# Fitting a minibinder to the strands of precorrin-6A synthase

An exposed β-strand poses a double chemical problem. Its backbone needs hydrogen-bond partners in the proper register, while its nonpolar side chains need cover from water. The site considered here, on precorrin-6A synthase (deacetylating) from Actinomycetota, combined such strands with flanking helices and loops.

Target sequence: MREGSYQEDVRSWHGQRLDLYEGLIADELADGEVGAFLVWGDPALYDSTLRILDQVAERGAVEFQVEVVPGISSVQVLAARFRIALHGIGAPVHITTGRLLAAEGWPPGAGDVIVMLDGSCAFTTVDPEGVDLYWGAYLGTPDEILVSGPLAQVSDEVQRVRAEARERKGWMFDTYLLRRRVD

The starting minibinder had 66 residues: GELDIEIKKSTLKDPDGNEVVVFLVKDKNGDPPSEEFLEEAKKKAEKEGYELVSPNVSLLVVRKKK

Here is the predicted structure of the unmutated complex.
Amino acid sequence: MREGSYQEDVRSWHGQRLDLYEGLIADELADGEVGAFLVWGDPALYDSTLRILDQVAERGAVEFQVEVVPGISSVQVLAARFRIALHGIGAPVHITTGRLLAAEGWPPGAGDVIVMLDGSCAFTTVDPEGVDLYWGAYLGTPDEILVSGPLAQVSDEVQRVRAEARERKGWMFDTYLLRRRVD
Amino acid sequence: GELDIEIKKSTLKDPDGNEVVVFLVKDKNGDPPSEEFLEEAKKKAEKEGYELVSPNVSLLVVRKKK
């Protein structure tokens, strides 16, 4: 149990999440009871909940065990919608963020780059020659939007569609694959 | 047994000011979550007016020690 947040008023965002998860386990589950936290997609990809639960356990104020029931990530839905594999035979796939793509460029050796957590259409920073884009917003929902094609041809359309959708809904959740064509 | 789903919603704002919502769900009978439990929890959340970001949901199952 936690008493008022005053004595911890300088806590970081991460500490606030720790306190929330700890409080939910402590206050909402009886001893021996089982509950579940919902995670959109799968906790393996760009989600911090598993790390947070590890740290709550390390605190030792509540004792519990964790199991993961896996889900279908936006990456898997994207691949299904376009009926593509995420990588070539014997080739790697790189999963990165929009920020890292924009800051560091195309990952060395990558033929296929999956981009998540993109705040600003990082594909616009990529040389479009020889690159295909497979883009999806709100994947798996009734509001799903899909656009694909040569990056040079579809980049402007995706930017417009993304901006319009974000304005309409108040938030944006997109995932995309950039695929370098092989001659 | 019959599923008796409880949902606890908690909300925080991240450093960018975006709302982050945490859902803790449980069966009041104490049974471990299952696929049927997951589907019923999603239906209950929708019925209670919560907009889910994605219908594709994983579970982090927490068993509190006695």
């Amino acid at each position: 149990m936690r008493e008022g947040s005053y004595q911890e008023d300088v806590r970081s965002w991460h500490g606030q999440r720790l306190d929330l998860y700890e409080g939910l386990i402590a206050d909402e589950l009886a001893d021996g009871e089982v509950g579940a936290f919902l995670v959109w997609g799968d906790p393996a990809l760009y989600d911090s909940t598993l790390r947070i639960l590890d740290q709550v356990a390390e605190r030792g104020a509540v004792e519990f065990q964790v199991e993961v029931v896996p889900g279908i990530s936006s990456v898997q839905v994207l691949a299904a919608r376009f009926r593509i594999a995420l990588h070539g035979i014997g080739a790697p796939v790189h999963i990165t963020t929009g920020r890292l793509l924009a800051a560091e460029g195309w990952p060395p050796g990558a033929g296929d780059v999956i981009v998540m957590l993109d705040g600003s259409c990082a594909f616009t920073t990529v040389d479009p020659e020889g690159v295909d884009l497979y883009w999806g917003a709100y994947l798996g929902t009734p509001d799903e939007i899909l656009v694909s094609g040569p990056l040079a041809q579809v980049s402007d359309e995706v930017q417009r569609v993304r901006a319009e959708a974000r304005e309409r809904k108040g938030w944006m959740f997109d995932t995309y694959l950039l695929r370098r064509r092989v001659d | 047994g019959e599923l008796d789903i409880e949902i606890k919603k908690s909300t925080l704002k991240d450093p960018d000011g975006n709302e982050v919502v945490v859902f803790l769900v449980k069966d009041k009978n104490g049974d471990p979550p299952s696929e049927e439990f997951l589907e019923e929890a999603k239906k209950k959340a929708e019925k209670e007016g919560y907009e889910l970001v994605s219908p594709n949901v994983s579970l982090l199952v927490v068993r509190k020690k006695k």

All binding effects were estimated from computed structures, and none was tested by experiment.

In the starting model, the binder's first strand lay along the target helix bearing W13 and L20. Its second strand paired with target A36 and L38, and its third ran between target segments G35–G41 and E63–V69. Each candidate was made by replacing binder residues in the current lead, the best design up to that point, and was compared with that lead.

## V53P

With V53P, predicted affinity increased, and the candidate became the current lead. Valine in this binder loop had touched target W40 and F173, whereas proline kept only W40. Nearby, binder S58 traded a hydrogen bond to the backbone of target V39 for one to G71. Proline restricts backbone rotation, so the benefit may have come from shaping the loop ahead of the third strand.

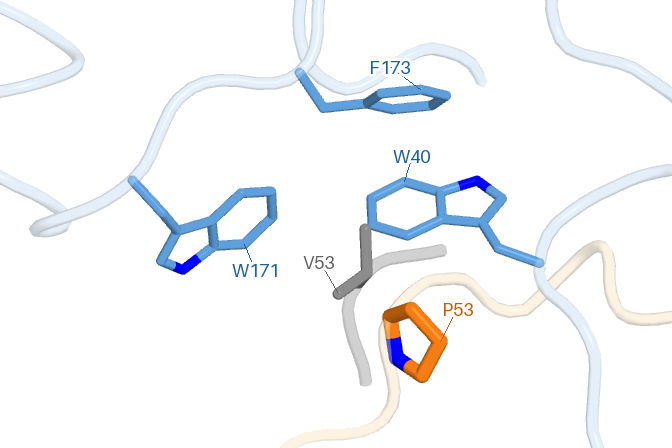
Binder V53P beside target W40, W171 and F173, with the old side chain gray, the new one orange and target residues blue. These views use one predicted model apiece and draw its polar contacts as dashes; some don't hold up in repeat predictions, and the text doesn't count them.

## V61I

V61I left predicted affinity about the same and was not kept. In the third strand, isoleucine preserved the backbone hydrogen bond to target E67 and reached target V69, while binder V62 lost contact with target L29. The extra carbon brought no evident net benefit.

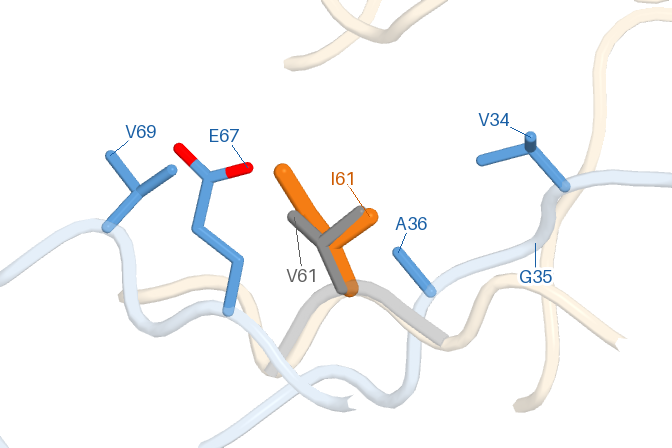
Binder V61I with target V34, E67 and V69.

## E51Q + N56Q + L60Y + V61R

The candidate carrying E51Q + N56Q + L60Y + V61R was inferior by the score. Binder Q51 lost the salt bridge to target K169, and binder Q56 moved its backbone hydrogen bond from target G41 to I72. Tyrosine occupied the largely nonpolar pocket around target L50 and L53 and hydrogen-bonded to D47, while arginine formed a salt bridge with target E67. The lost pairings or a crowded pocket may have outweighed these gains.

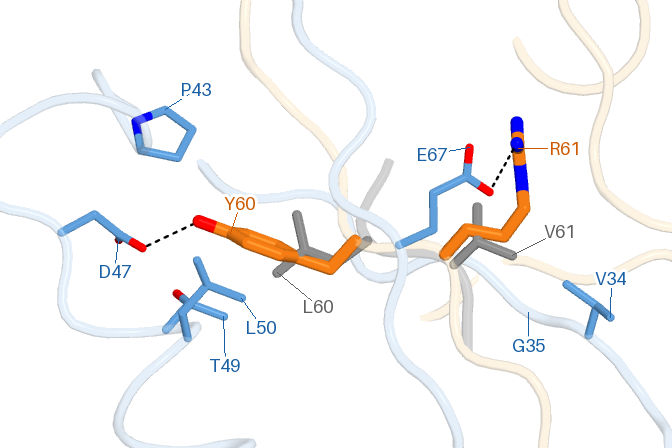
Binder L60Y + V61R with target V34, D47, L50 and E67.

## S10Q + P15S + V20I + L59I

Predicted affinity decreased sharply with S10Q + P15S + V20I + L59I. In the current lead, binder S10 met target L20, binder P15 and V20 covered target W13, and binder L59 lay against target A36 and V69. The candidate could not be placed reliably on the target, so its contacts offered no explanation.

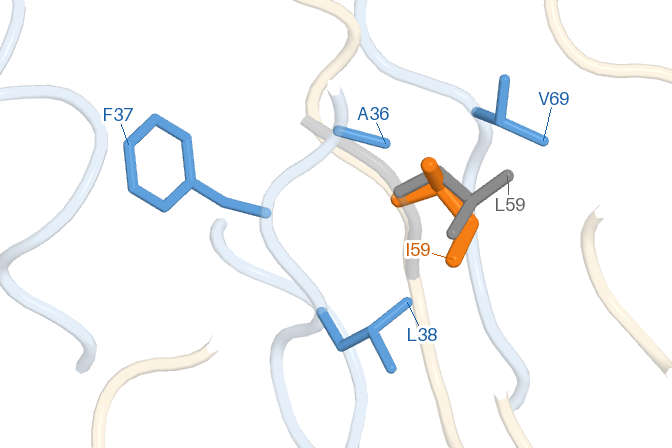
Binder L59I with target A36, F37, L38 and V69.

## L52T

The predicted effect of L52T was neutral, and the current lead stood. Leucine in this loop had only grazed target L38. Threonine and binder Y50 gained contact with target W40, but binder S58 lost its backbone pairing with target G41, so gains and losses may have cancelled.

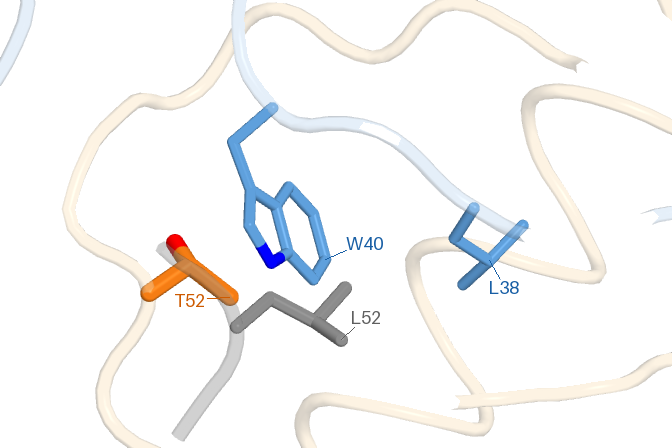
Binder L52T near target L38 and W40.

## L52V

L52V was expected to give a weaker binder. Valine merely brushed target T141, and binder S58 lost hydrogen bonds to target G41 and G71. Valine resembles threonine in shape but did not gain its contact with target W40, perhaps leaving the loop's losses uncompensated.

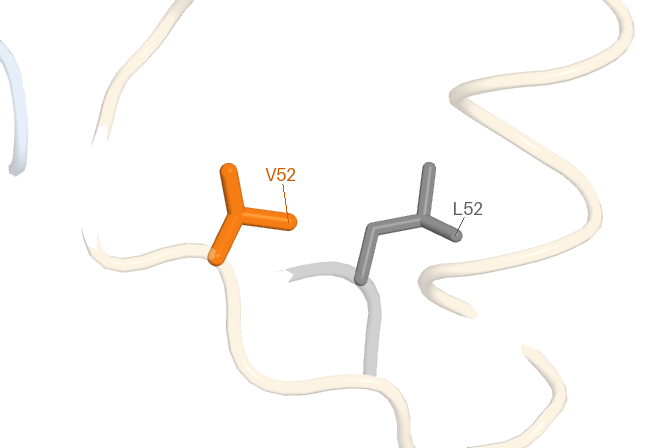
Binder L52V, with the old binder laid onto the new pose and no target residue close enough to draw.

## L12Q + V25I

Together, L12Q + V25I had a negative predicted effect. Binder L12 had rested against target W13, R17 and L20; glutamine lost W13, although it hydrogen-bonded to the backbone of target Q16. Binder I25 kept valine's contacts with target A36 and L38. Reduced nonpolar cover for the tryptophan was a plausible cause, though neither replacement was tested alone.

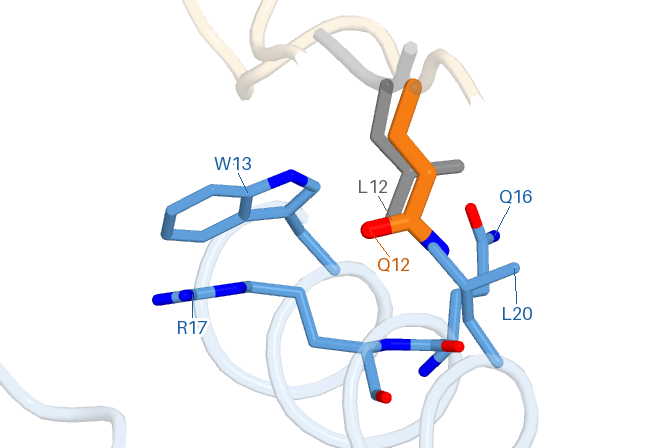
Binder L12Q with target W13, Q16, R17 and L20.

## S10D + K13W + E51S + L60M

The combination S10D + K13W + E51S + L60M was inferior by the score. Aspartate placed a charge beside nonpolar target L20, and serine gave up the salt bridge to target K169. Either cost might have outweighed the new backbone hydrogen bond from binder W13 to target W13, or methionine's added reach to target V68.

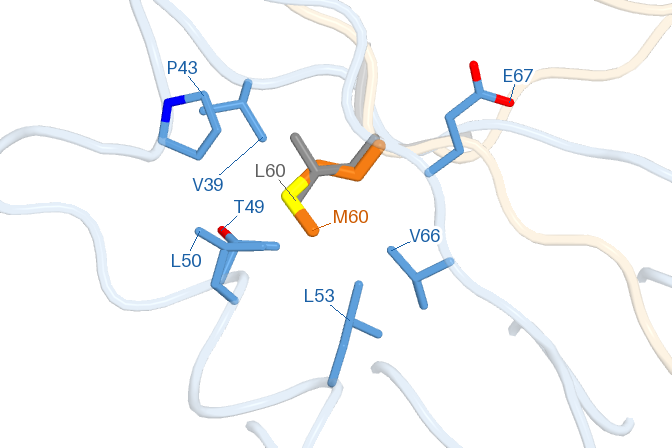
Binder L60M among target V39, P43, T49, L50 and L53.

## V61I + R63E

Predicted affinity was essentially unchanged by V61I + R63E, and neither replacement was kept. Isoleucine again reached target V69. Glutamate, like arginine, touched target V34 and paired with the backbone of target Q65. Tolerance of this charge reversal suggested that binder position 63 contributed mainly through its backbone.

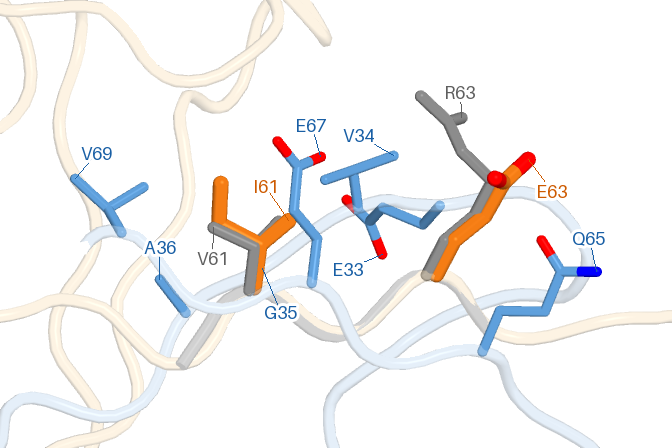
Binder V61I + R63E with target V34, Q65, E67 and V69.

## K13L + L24M + E51V + S54M

With K13L + L24M + E51V + S54M, predicted affinity decreased. Binder L24 had nestled between the target's helix and strand, among L24, E28, L29 and G35–F37; methionine met only target L38. The other replaced residues made no lasting contact, forfeiting the salt bridge to target K169 and a hydrogen bond to target W40. The whole binder shifted, so the loss could not be traced to one position.

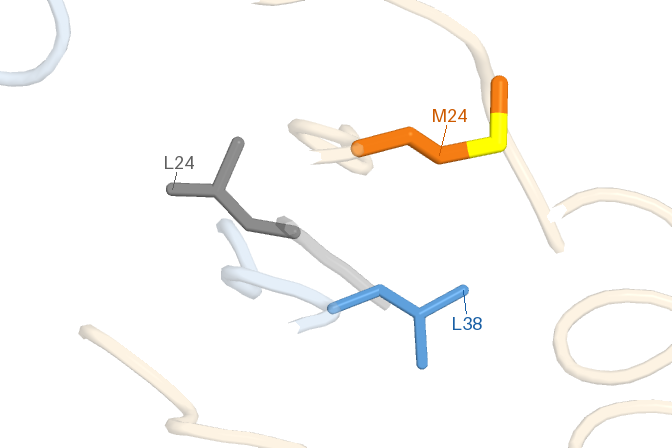
Binder L24M near target L38, with the old binder laid onto the new pose.

## L59M + K66R

The pair L59M + K66R was superior by the score, and both replacements entered the current lead. Methionine retained leucine's contacts with target A36 and V69, including the backbone hydrogen bond to V69. The terminal arginine touched target D31 less than lysine had. Flexible methionine may have fitted the sheet more comfortably, but the contacts did not explain the gain or assign it to either replacement.

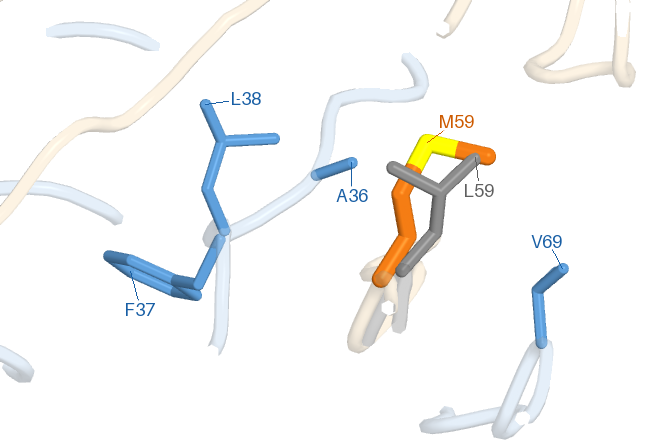
Binder L59M with target A36, F37, L38 and V69.

## V22T + N56F

V22T + N56F was expected to produce a weaker binder. Binder V22 had sat against target L20, Y21 and F37; threonine lost L20 and brought a hydroxyl into this hydrophobic patch. Phenylalanine kept asparagine's contacts and added target V77 and G140. The cost of shielding a polar group from water may have exceeded any benefit from the ring.

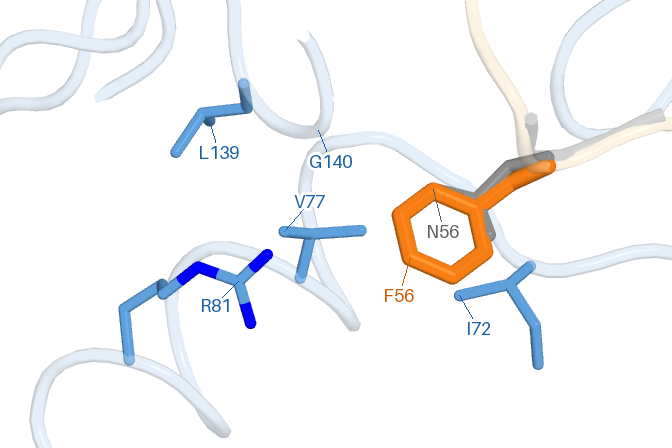
Binder N56F with target I72, V77 and G140.

## D14H + L38Q + L52E + K64N

The predicted effect of D14H + L38Q + L52E + K64N was strongly negative. Binder K64 had hydrogen-bonded to the backbone of target I25, A26 and L29, at a helix end where exposed carbonyls favor a positive charge. Shorter, neutral asparagine lost the A26 bond and contact with target D31. Binder H14 and E52 still met target W13 and W40, respectively, while binder Q38 remained marginal to the interface. Weaker helix capping was a plausible cause, although glutamine might also have unsettled the binder's own helix.

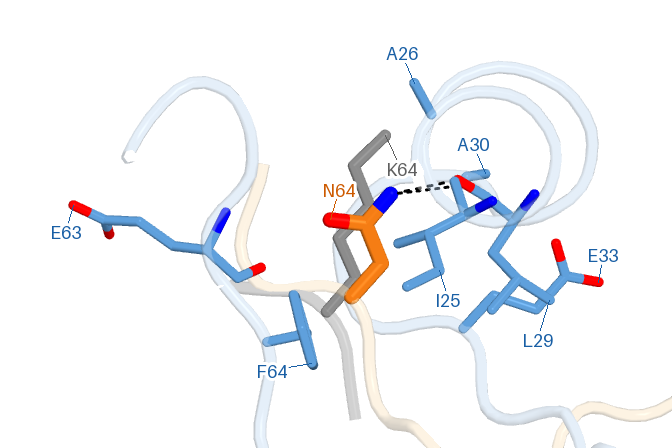
Binder K64N with target I25, A26, L29 and E33.

## P33I

P33I decreased predicted affinity. Proline in this binder loop had rested on target V34, which isoleucine scarcely reached, and binder V62 lost contact with target L29. The ring probably supported a loop shape that hydrophobic bulk alone could not maintain.

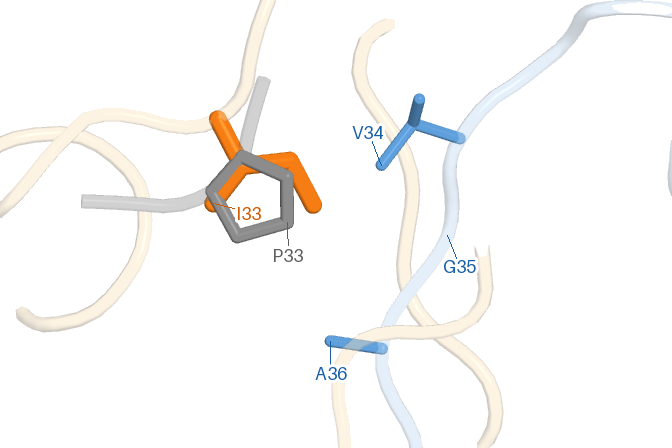
Binder P33I near target V34, G35 and A36.

## L3P + D31G + N56F + L60V

The candidate with L3P + D31G + N56F + L60V was expected to be a stronger binder and became the current lead. Binder positions 3 and 31 had no persistent target contact before or after. Binder F56 kept the backbone bond to target G41 and extended from target I72 to V77. Binder V60 retained its pairing with target F37 and contact with P43, T49 and L50, but no longer reached V39, L53 or V68.

Valine's preference for β-strands may have compensated for its smaller size. N56F had also appeared in an inferior candidate, consistent with V22T having been costly there, but its own contribution was never isolated.

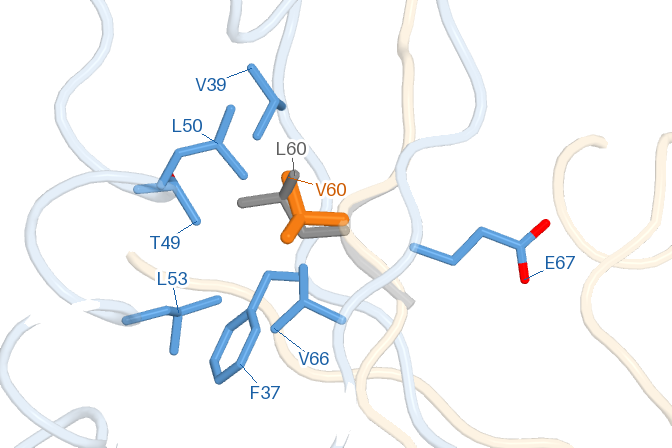
Binder L60V with target F37, V39, T49, L50 and L53.

## K13F

K13F was about equal by the score and was not carried forward. Lysine and phenylalanine both only skimmed target W13. An aromatic ring apparently offered little from a position so weakly engaged with the target.

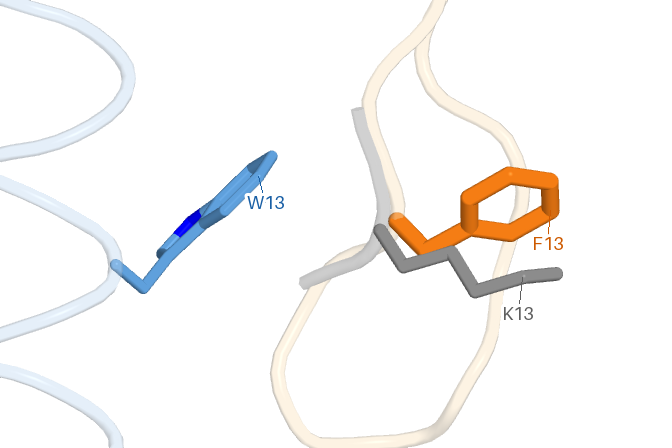
Binder K13F near target W13.

## M59Y

For M59Y, the predicted effect was negative. Tyrosine kept methionine's contacts with target A36 and V69 and added L38, but binder F37 lost its contact with target A36. The rigid ring may have displaced this neighbor, gaining one contact at the expense of another.

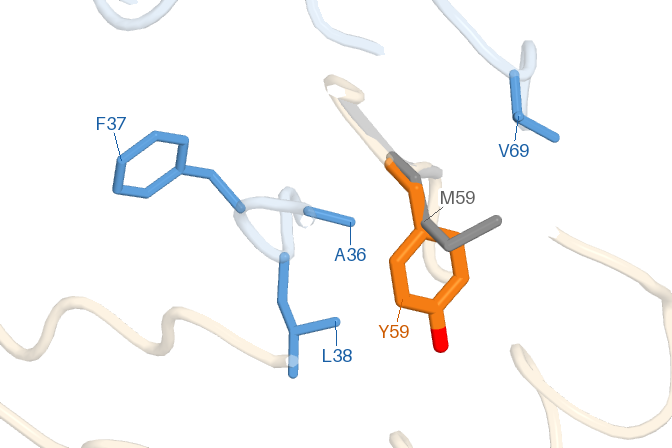
Binder M59Y with target A36, F37, L38 and V69.

## D14S + F23Q

Predicted affinity decreased with D14S + F23Q. Serine stayed against target W13, as aspartate had. Binder F23, however, had both covered target L38 and paired with its backbone, and glutamine lost both interactions. A loosened second strand was the likelier explanation, although D14S could have contributed.

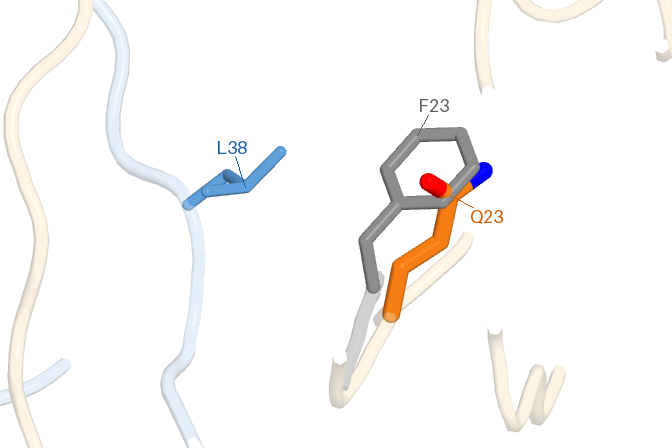
Binder F23Q beside target L38.

## The final design and the target's preferences

The best design carried L3P + D31G + V53P + N56F + L59M + L60V + K66R. It was far superior to the start by the score, and its interface was modeled with confidence.

Final sequence: GEPDIEIKKSTLKDPDGNEVVVFLVKDKNGGPPSEEFLEEAKKKAEKEGYELPSPFVSMVVVRKKR

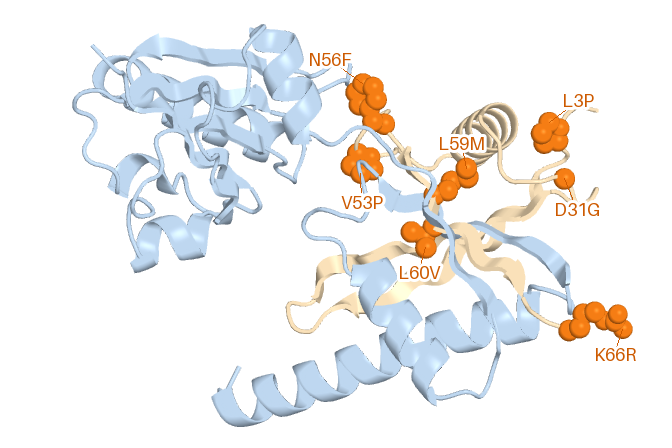
The final complex, with the target pale blue, the binder pale orange and side chains that differ from the start as orange spheres.

The predictions favored a binder that paired with the target's strands through positions 23, 25 and 58–65 and covered the adjoining surface with nonpolar side chains. Binder L12, V22 and L24 served this purpose along the target helix, and binder F23 covered target L38. The favored combinations placed phenylalanine at binder position 56, flexible methionine at 59 and compact valine at 60, although each arrived with other replacements. Single replacements supported proline at binder loop positions 33 and 53. Evidence from combinations favored keeping binder K64 at the target's helix end and binder E51 opposite target K169.

The predictions argued against tyrosine at binder position 59 and valine at 52 and, less directly, against polar residues at 12, 22 and 23 or longer side chains at 60. Added hydrophobic bulk at binder positions 13 and 61 brought no predicted gain. Overall, the models favored side chains that preserved strand pairing and suited their neighbors over those that simply touched more of the target.